Minibinder mutants against an archaeal 3,4-dihydroxy-2-butanone 4-phosphate synthase

The target was an archaeal 3,4-dihydroxy-2-butanone 4-phosphate synthase, an enzyme of riboflavin biosynthesis. The site comprised a helix near its C terminus and the flanking loops. All structures and binding outcomes here were predicted by computation, and none came from an assay.

Target sequence: MGGLEKAVSALIKGEFVMLHDGKGRENEADMVLLAERITPEKVRQMRKDAGGLICVSMDMIAAKRLKLPFALSVLEAAKNPLAPMGRKKTAYGDMPAFSISINHLSTFTGITDNDRAKTILEFAKLVKRKGGVSEFKGNFRAIGHVFLLVSRGLENRRGHTELSVELAKRAGANPVLVLCEMLSDTGNAATRQEAMYYARKKKLAFLEGKELVRG

Starting binder, 68 residues with three helices: SKYAGLSMEEKKKVFLKLLEKELAEMEEEMKNEEGYDPNSAEDFEKFKEEVRSMVDNDAFVDKYLAEK

This is the structural model for those sequences.
């Protein structure tokens, strides 16, 4: 069973996949999970073992259905004088995938393992049933603790956002995923070696992003 | 941690001893998995070399030992 096939199988089973985007970009590994498989225990695992920002990626189809903007578009539509700051590319040459952040209305602070799991799960369910803007507005608050990322498509960008969405598509699954960057106690991103060791120890699939681009 | 009182030099020696034991256990488990072949063995040797180099990462050594 090849590396991509192992990752697809793991994702469908509700297991984390470790996804590395390559030396020519961020050179970072994310813990990746189908958002519909989230539990508070999995949020805790991401918090304790990865430590990065917990985000939810989605394809452009879902984003358009829900009228989710890129964050820069909001600043520009408001004619905010800070909009030029958002046009600056990252150190690795890309425009960020960030949209807005959300909490489910039933959460308390929104930041706890239970609250983030609730927000993530209910968002994944909404997308899966093809819910619209009215249902979205009725159940979620903007400016929350779960950050939404919108895929620009692999032909336009090759970040974890796009790679994770492609992985879900290859799995025939709902293209909504939880991502969390793996950080190191050095203060930097976990090295590829650290991420590979973690994946082996936890018996997780480890996938290089190039496998999703070339095949 | 039971290793907190050691110098970093001492910690690295303990780290390598414990790591080699863990790698040997992983290798034995891998040999019993479906799909084991000579490429699996070669890949695992490369993995072992990469993981051993983490001895130069003081923060990782400390975290590894704290979990023991």
């Amino acid at each position: 069973m090849g590396g991509l096939e192992k990752a697809v199988s793991a994702l469908i089973k509700g297991e984390f996949v470790m996804l590395h985007d390559g030396k020519g970009r961020e050179n970072e590994a994310d813990m990746v999970l189908l958002a519909e498989r989230i539990t508070p225990e999995k949020v805790r695992q991401m918090r304790k073992d990865a430590g990065g920002l917990i985000c939810v990626s989605m394809d452009m189809i879902a984003a358009k259905r829900l009228k989710l903007p890129f964050a820069l578009s909001v600043l520009e539509a408001a004619k905010n004088p800070l909009a030029p700051m958002g046009r600056k590319k990252t150190a690795y040459g890309d425009m960020p995938a960030f949209s807005i952040s959300i909490n489910h209305l039933s959460t308390f602070t929104g930041i706890t393992d239970n609250d983030r799991a609730k927000t993530i799960l209910e968002f994944a369910k909404l997308v899966k049933r093809k819910g619209g803007v009215s249902e979205f507005k009725g159940n979620f608050r903007a400016i929350g603790h779960v950050f939404l990322l919108v895929s620009r498509g692999l032909e336009n960008r090759r970040g974890h956002t796009e790679l994770s969405v492609e992985l879900a598509k290859r799995a025939g699954a709902n293209p909504v995923l939880v991502l969390c960057e793996m950080l190191s106690d050095t203060g930097n991103a976990a090295t590829r070696q650290e991420a590979m060791y973690y994946a082996r120890k936890k018996k997780l699939a480890f996938l290089e992003g190039k496998e999703l681009v070339r095949g | 941690s039971k290793y907190a009182g050691l110098s970093m030099e001492e910690k690295k020696k303990v780290f390598l001893k414990l790591l080699e034991k863990e790698l040997a256990e992983m290798e034995e488990e891998m040999k019993n998995e479906e799909g084991y072949d000579p490429n699996s063995a070669e890949d695992f040797e490369k993995f072992k070399e990469e993981v051993r180099s983490m001895v130069d990462n003081d923060a990782f050594v400390d975290k590894y030992l704290a979990e023991k």

The starting binder was the first lead, and each mutant was made from and compared with the current lead.

With valine in place of Glu22, predicted binding deteriorated sharply. In the binder's first helix, Glu22 had hydrogen-bonded to the target's Tyr197 and packed against it. Valine's short, nonpolar side chain cannot make that bond, which may explain why the mutant could not be placed reliably.

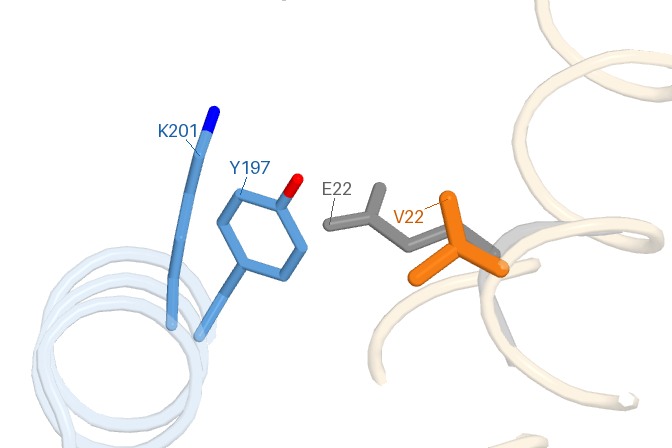
Valine in place of Glu22, laid onto the earlier pose near Tyr197 and Lys201, with the old side chain gray, the new one orange and target residues blue. Here and below, any dashes link polar atoms that lie close in one sampled model; the discussion ignores those that don't recur across predictions.

The next mutant had aspartate in place of Glu22, alanine in place of both Glu28 and Lys46, and valine in place of Ala59. Its predicted engagement of the target waned. The shorter Asp22 kept the hydrogen bond to Tyr197 but lost the packing, a plausible cost even though the binder's Met26 now lay against that ring. Positions 28 and 46 made no lasting contact, and position 59 kept its partners.

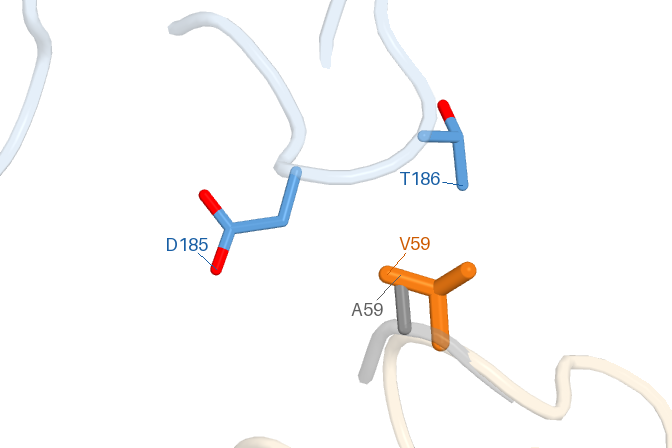
Valine in place of Ala59, beside the target's Asp185 and Thr186.

For histidine in place of Phe47 with phenylalanine in place of Met54, the predicted verdict was much worse binding. No dependable pose emerged. From the second helix, Phe47 had packed against the target's Met196, Tyr197 and Arg200, and Met54 against Gln193, Glu194 and Tyr197. A more polar ring at 47 or a bulky, rigid one at 54 could each have spoiled the fit.

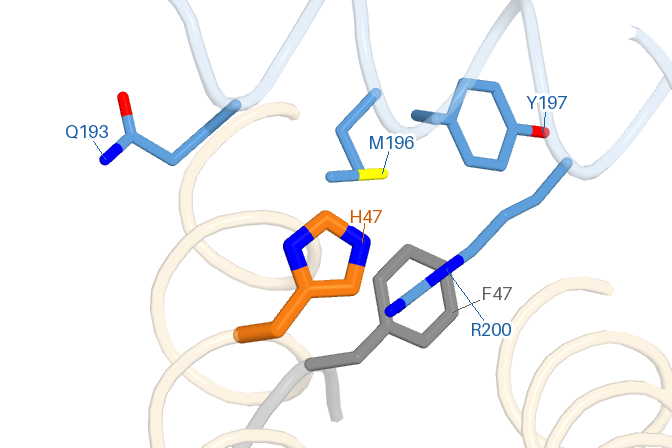
Histidine in place of Phe47, with the target's Gln193, Met196, Tyr197 and Arg200.

With valine in place of Ala59 alone, binding was predicted to improve. Both residues packed from the third helix against the target's loop at Asp185 and Thr186, but the larger valine probably filled the space better. This mutant became the current lead, and it suggested that the earlier loss in a valine-bearing mutant came from the accompanying mutations.

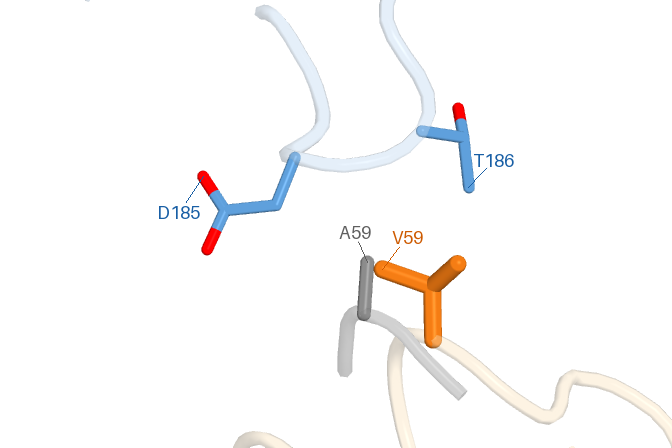
Valine in place of Ala59, next to the target's Asp185 and Thr186.

With glutamine in place of Met30, modelled engagement stayed about the same. This first-helix methionine had only grazed the target's Arg200, whereas glutamine hydrogen-bonded to it. An exposed, neutral hydrogen bond competes with water and may have added little. The mutation was not kept.

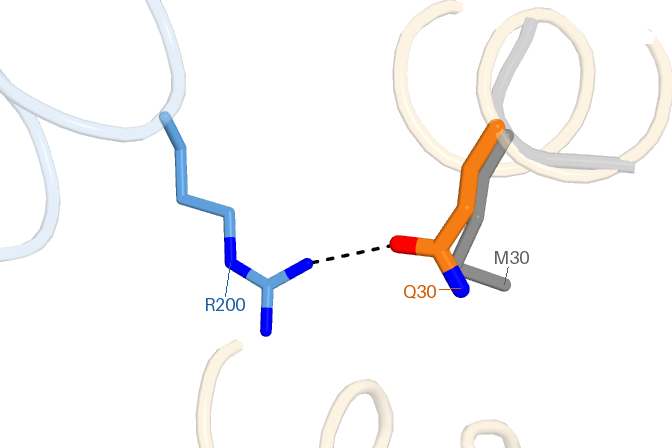
Glutamine in place of Met30, near the target's Arg200.

For glycine in place of Ser53 with leucine in place of Met54, the verdict was better predicted binding. Position 53 still just brushed the target's Gln193, and leucine kept methionine's partners, while the binder's Glu50 gained packing and a backbone hydrogen bond with Gln193. The second helix may have settled more snugly, though neither mutation could be credited alone. Both entered the current lead.

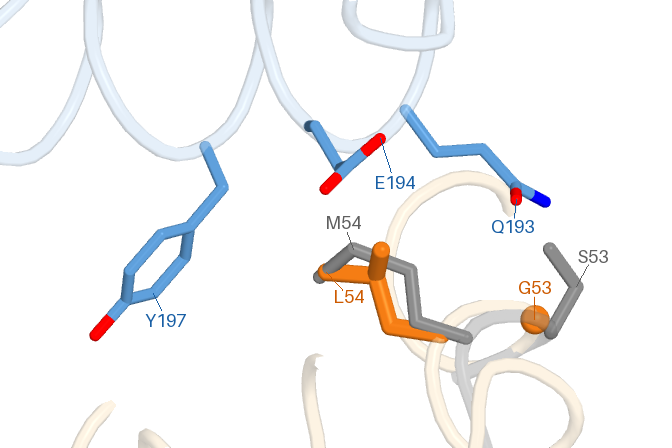
Glycine in place of Ser53 and leucine in place of Met54, with the target's Gln193, Glu194 and Tyr197.

With glutamate in place of Leu54, binding was expected to deteriorate severely. The mutant yielded no trustworthy pose. It probably suffered from putting a negative charge where leucine had packed against the target's Tyr197 and the like-charged Glu194.

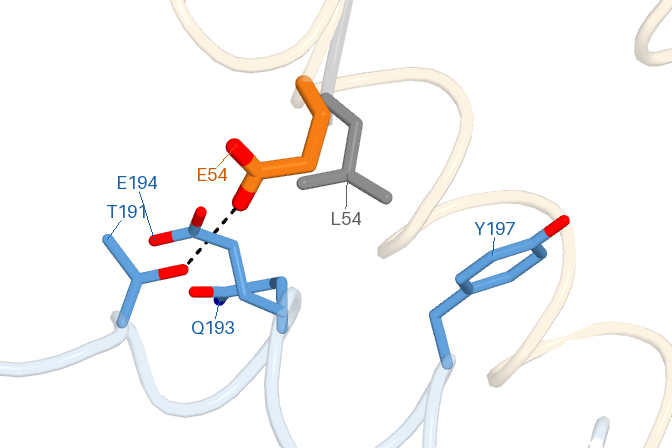
Glutamate in place of Leu54, with the target's Thr191, Gln193, Glu194 and Tyr197.

Another mutant had aspartate in place of both Glu34 and Lys63, and alanine in place of both Gly53 and Val59. Predicted engagement weakened. The binder's Lys63 had formed a salt bridge with the target's Asp185, so aspartate set like charges together, and Ala59 undid an earlier gain. Both were likely costs. The binder's Asn57 gained a hydrogen bond to Glu194, but Glu50 lost its hold on Gln193, and Leu54 its packing on Tyr197. Positions 34 and 53 made no steady contact.

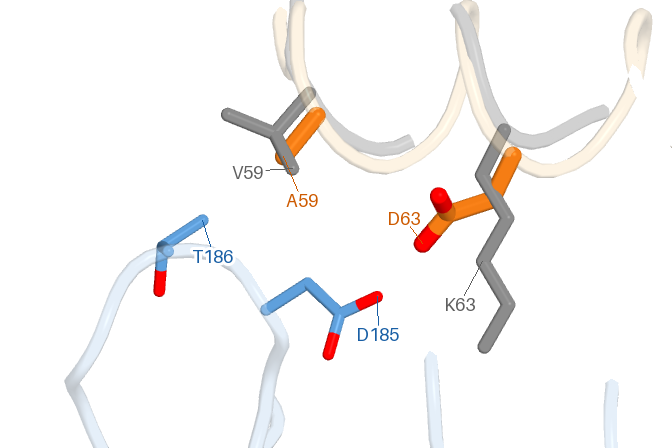
Alanine in place of Val59 and aspartate in place of Lys63, by the target's Asp185 and Thr186.

For tryptophan in place of Glu29 with glutamine in place of Phe44, the computed verdict was far poorer binding. Glu29, in the first helix, had formed a salt bridge with the target's Lys203. Tryptophan instead packed against Met196, Ala199, Arg200 and Phe206, and the pose shifted, while position 44 lost its contact with Arg200. New salt bridges to Arg200 apparently could not offset the binder's Glu22 coming off Tyr197, Met26 off Lys201 and Phe47 off Met196.

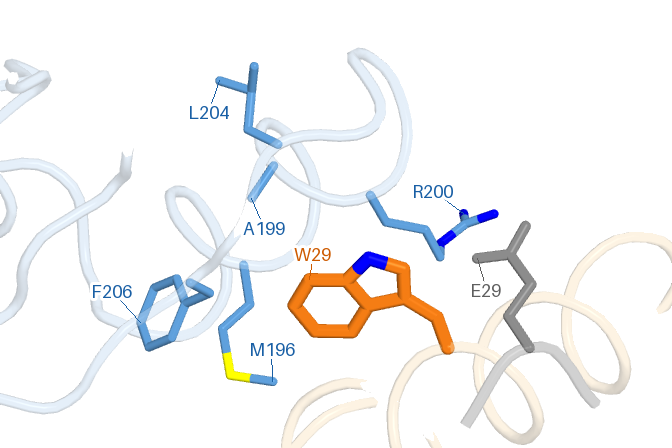
Tryptophan in place of Glu29, with the old binder laid onto the new pose by the target's Met196, Ala199, Arg200, Leu204 and Phe206.

With glycine in place of Phe44, predicted binding persisted essentially unchanged. The second helix lost this ring's packing on the target's Arg200, but the binder's Met30 and Glu33 took up contacts with that arginine. Likewise, Met26 packed on Tyr197 as Phe47 left it. Phe44 thus seemed dispensable, which pointed toward tryptophan as the larger problem in the previous mutant. The current lead stayed.

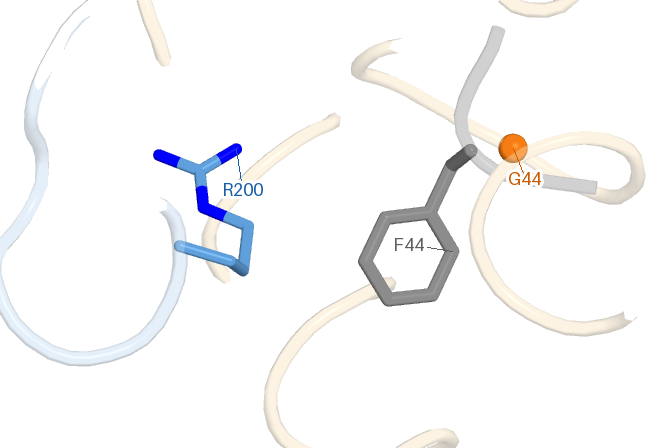
Glycine in place of Phe44, near the target's Arg200.

The following mutant had arginine in place of Lys17, aspartate in place of both Glu22 and Asn39, and asparagine in place of Asp62. Modelled engagement waned. Only position 22 was in steady contact with the target. In the current lead, Glu22 also formed a salt bridge with the target's Lys201, and aspartate lost both this and the packing on Tyr197, keeping just the hydrogen bond. It was probably too short, even with the binder's Leu19 and Met26 now touching Tyr197.

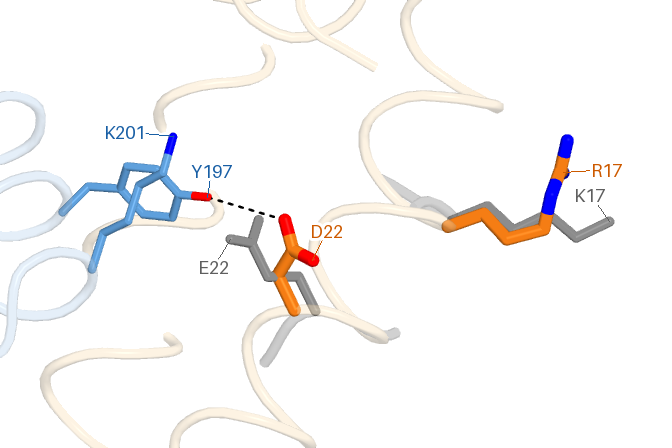
Aspartate in place of Glu22 and arginine in place of Lys17, with the target's Tyr197 and Lys201.

For phenylalanine in place of Glu50 with arginine in place of Lys63, the predicted verdict was worse binding. Arg63 preserved the salt bridge to the target's Asp185. Phe50 packed against Arg192, Gln193 and Met196 and kept the backbone hydrogen bond, but gave up glutamate's salt bridge to Arg192. That seemed the likeliest cost, although the binder's Met26 also left Arg200.

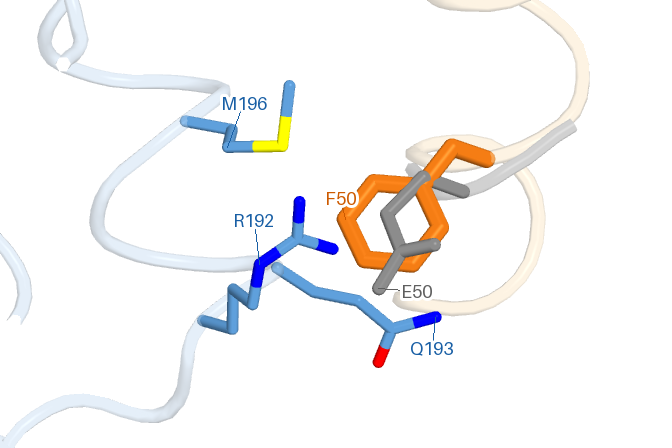
Phenylalanine in place of Glu50, with the target's Arg192, Gln193 and Met196.

With aspartate in place of Glu33, leucine in place of both Phe44 and Glu50, and methionine in place of Gly53, predicted binding deteriorated greatly. Leu50 still packed on the target's Gln193 and Met196 but lacked both the Arg192 salt bridge and the backbone hydrogen bond, again suggesting a need for glutamate there. Leu44 and Met53 only skimmed the target, Asp33 lost a faint contact with Lys203, and the binder's Lys68 came near the like-charged Lys201.

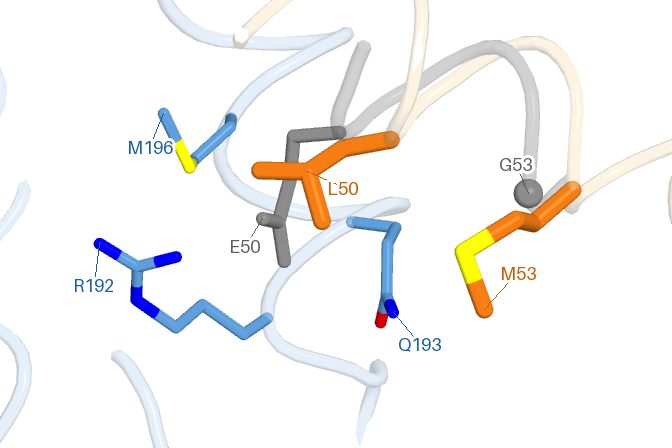
Leucine in place of Glu50 and methionine in place of Gly53, with the target's Arg192, Gln193 and Met196.

A further mutant had arginine in place of Lys12, glutamate in place of Met30, alanine in place of Glu42 and proline in place of Asp58. Its predicted engagement intensified. Glu30 formed a salt bridge with the target's Arg200, and the binder's Asp43 and Glu33 paired with Arg200 and Lys203, respectively, though Met26 left Lys201. Since neutral glutamine at 30 had made little difference, charge plausibly mattered. The other mutations made no steady contact but could have helped through the fold. All four entered the current lead.

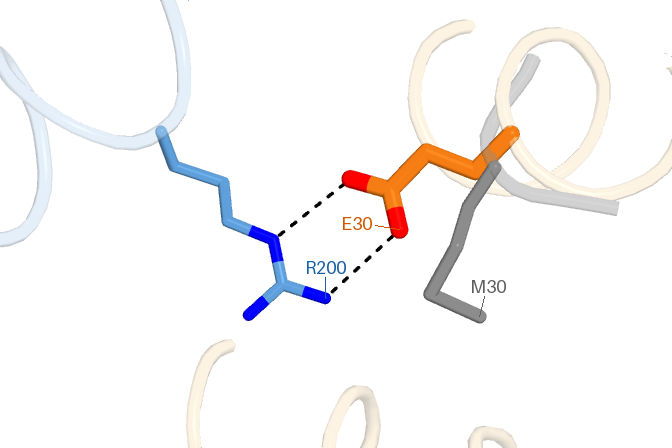
Glutamate in place of Met30, beside the target's Arg200.

For aspartate in place of Glu22, isoleucine in place of both Phe44 and Val51, and valine in place of Gly53, the computed verdict was poorer binding. Ile51 extended its packing from the target's Tyr197 to Gln193 and Met196, and Val53 packed on Gln193, but the binder's Glu50 lost its contacts with Gln193, perhaps through crowding. Asp22 lost the Lys201 salt bridge and hardly reached Tyr197, while Ile44 only grazed Arg200.

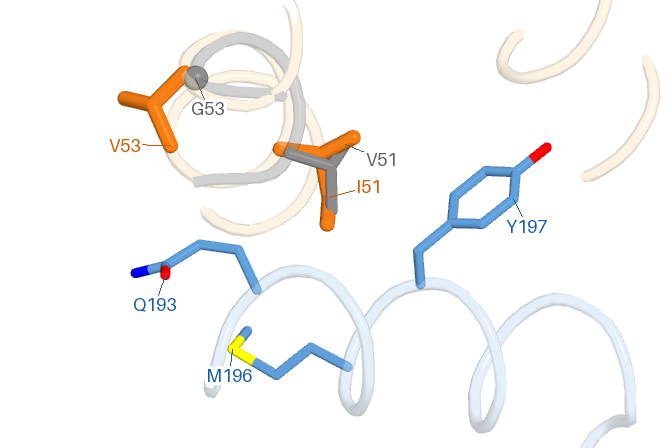
Isoleucine in place of Val51 and valine in place of Gly53, with the target's Gln193, Met196 and Tyr197.

The best design overall carried Arg12, Glu30, Ala42, Gly53, Leu54, Pro58 and Val59. It was predicted to bind far better than the starting binder, with a confidently modelled interface.

Final sequence: SKYAGLSMEEKRKVFLKLLEKELAEMEEEEKNEEGYDPNSAADFEKFKEEVRGLVDNPVFVDKYLAEK

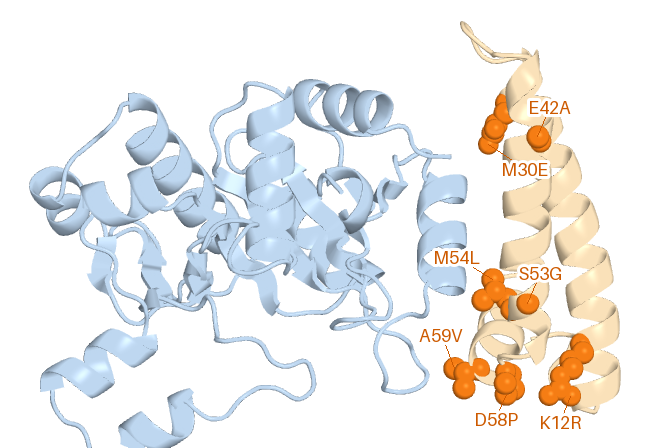
The final complex, with the target pale blue, the binder pale orange and side chains that differ from the start as orange spheres.

The predictions favored a hydrophobic cluster around the target's Tyr197, supplied by the binder's Phe47, Val51, Leu54, Phe60 and Tyr64, with Val59 against the neighboring loop. Around it they favored complementary charges: the binder's Glu22 reaching the target's Tyr197 and Lys201, Glu50 paired with Arg192, Glu30 and Asp43 with Arg200, Glu29 and Glu33 with Lys203, and Lys63 with Asp185. Phe44 appeared optional. Glutamate at 54 and valine at 22 were strongly disfavored on their own. Evidence from combined mutations also argued against aspartate at 22 or 63, a hydrophobic residue at 50, tryptophan at 29 and, less clearly, larger side chains at 53.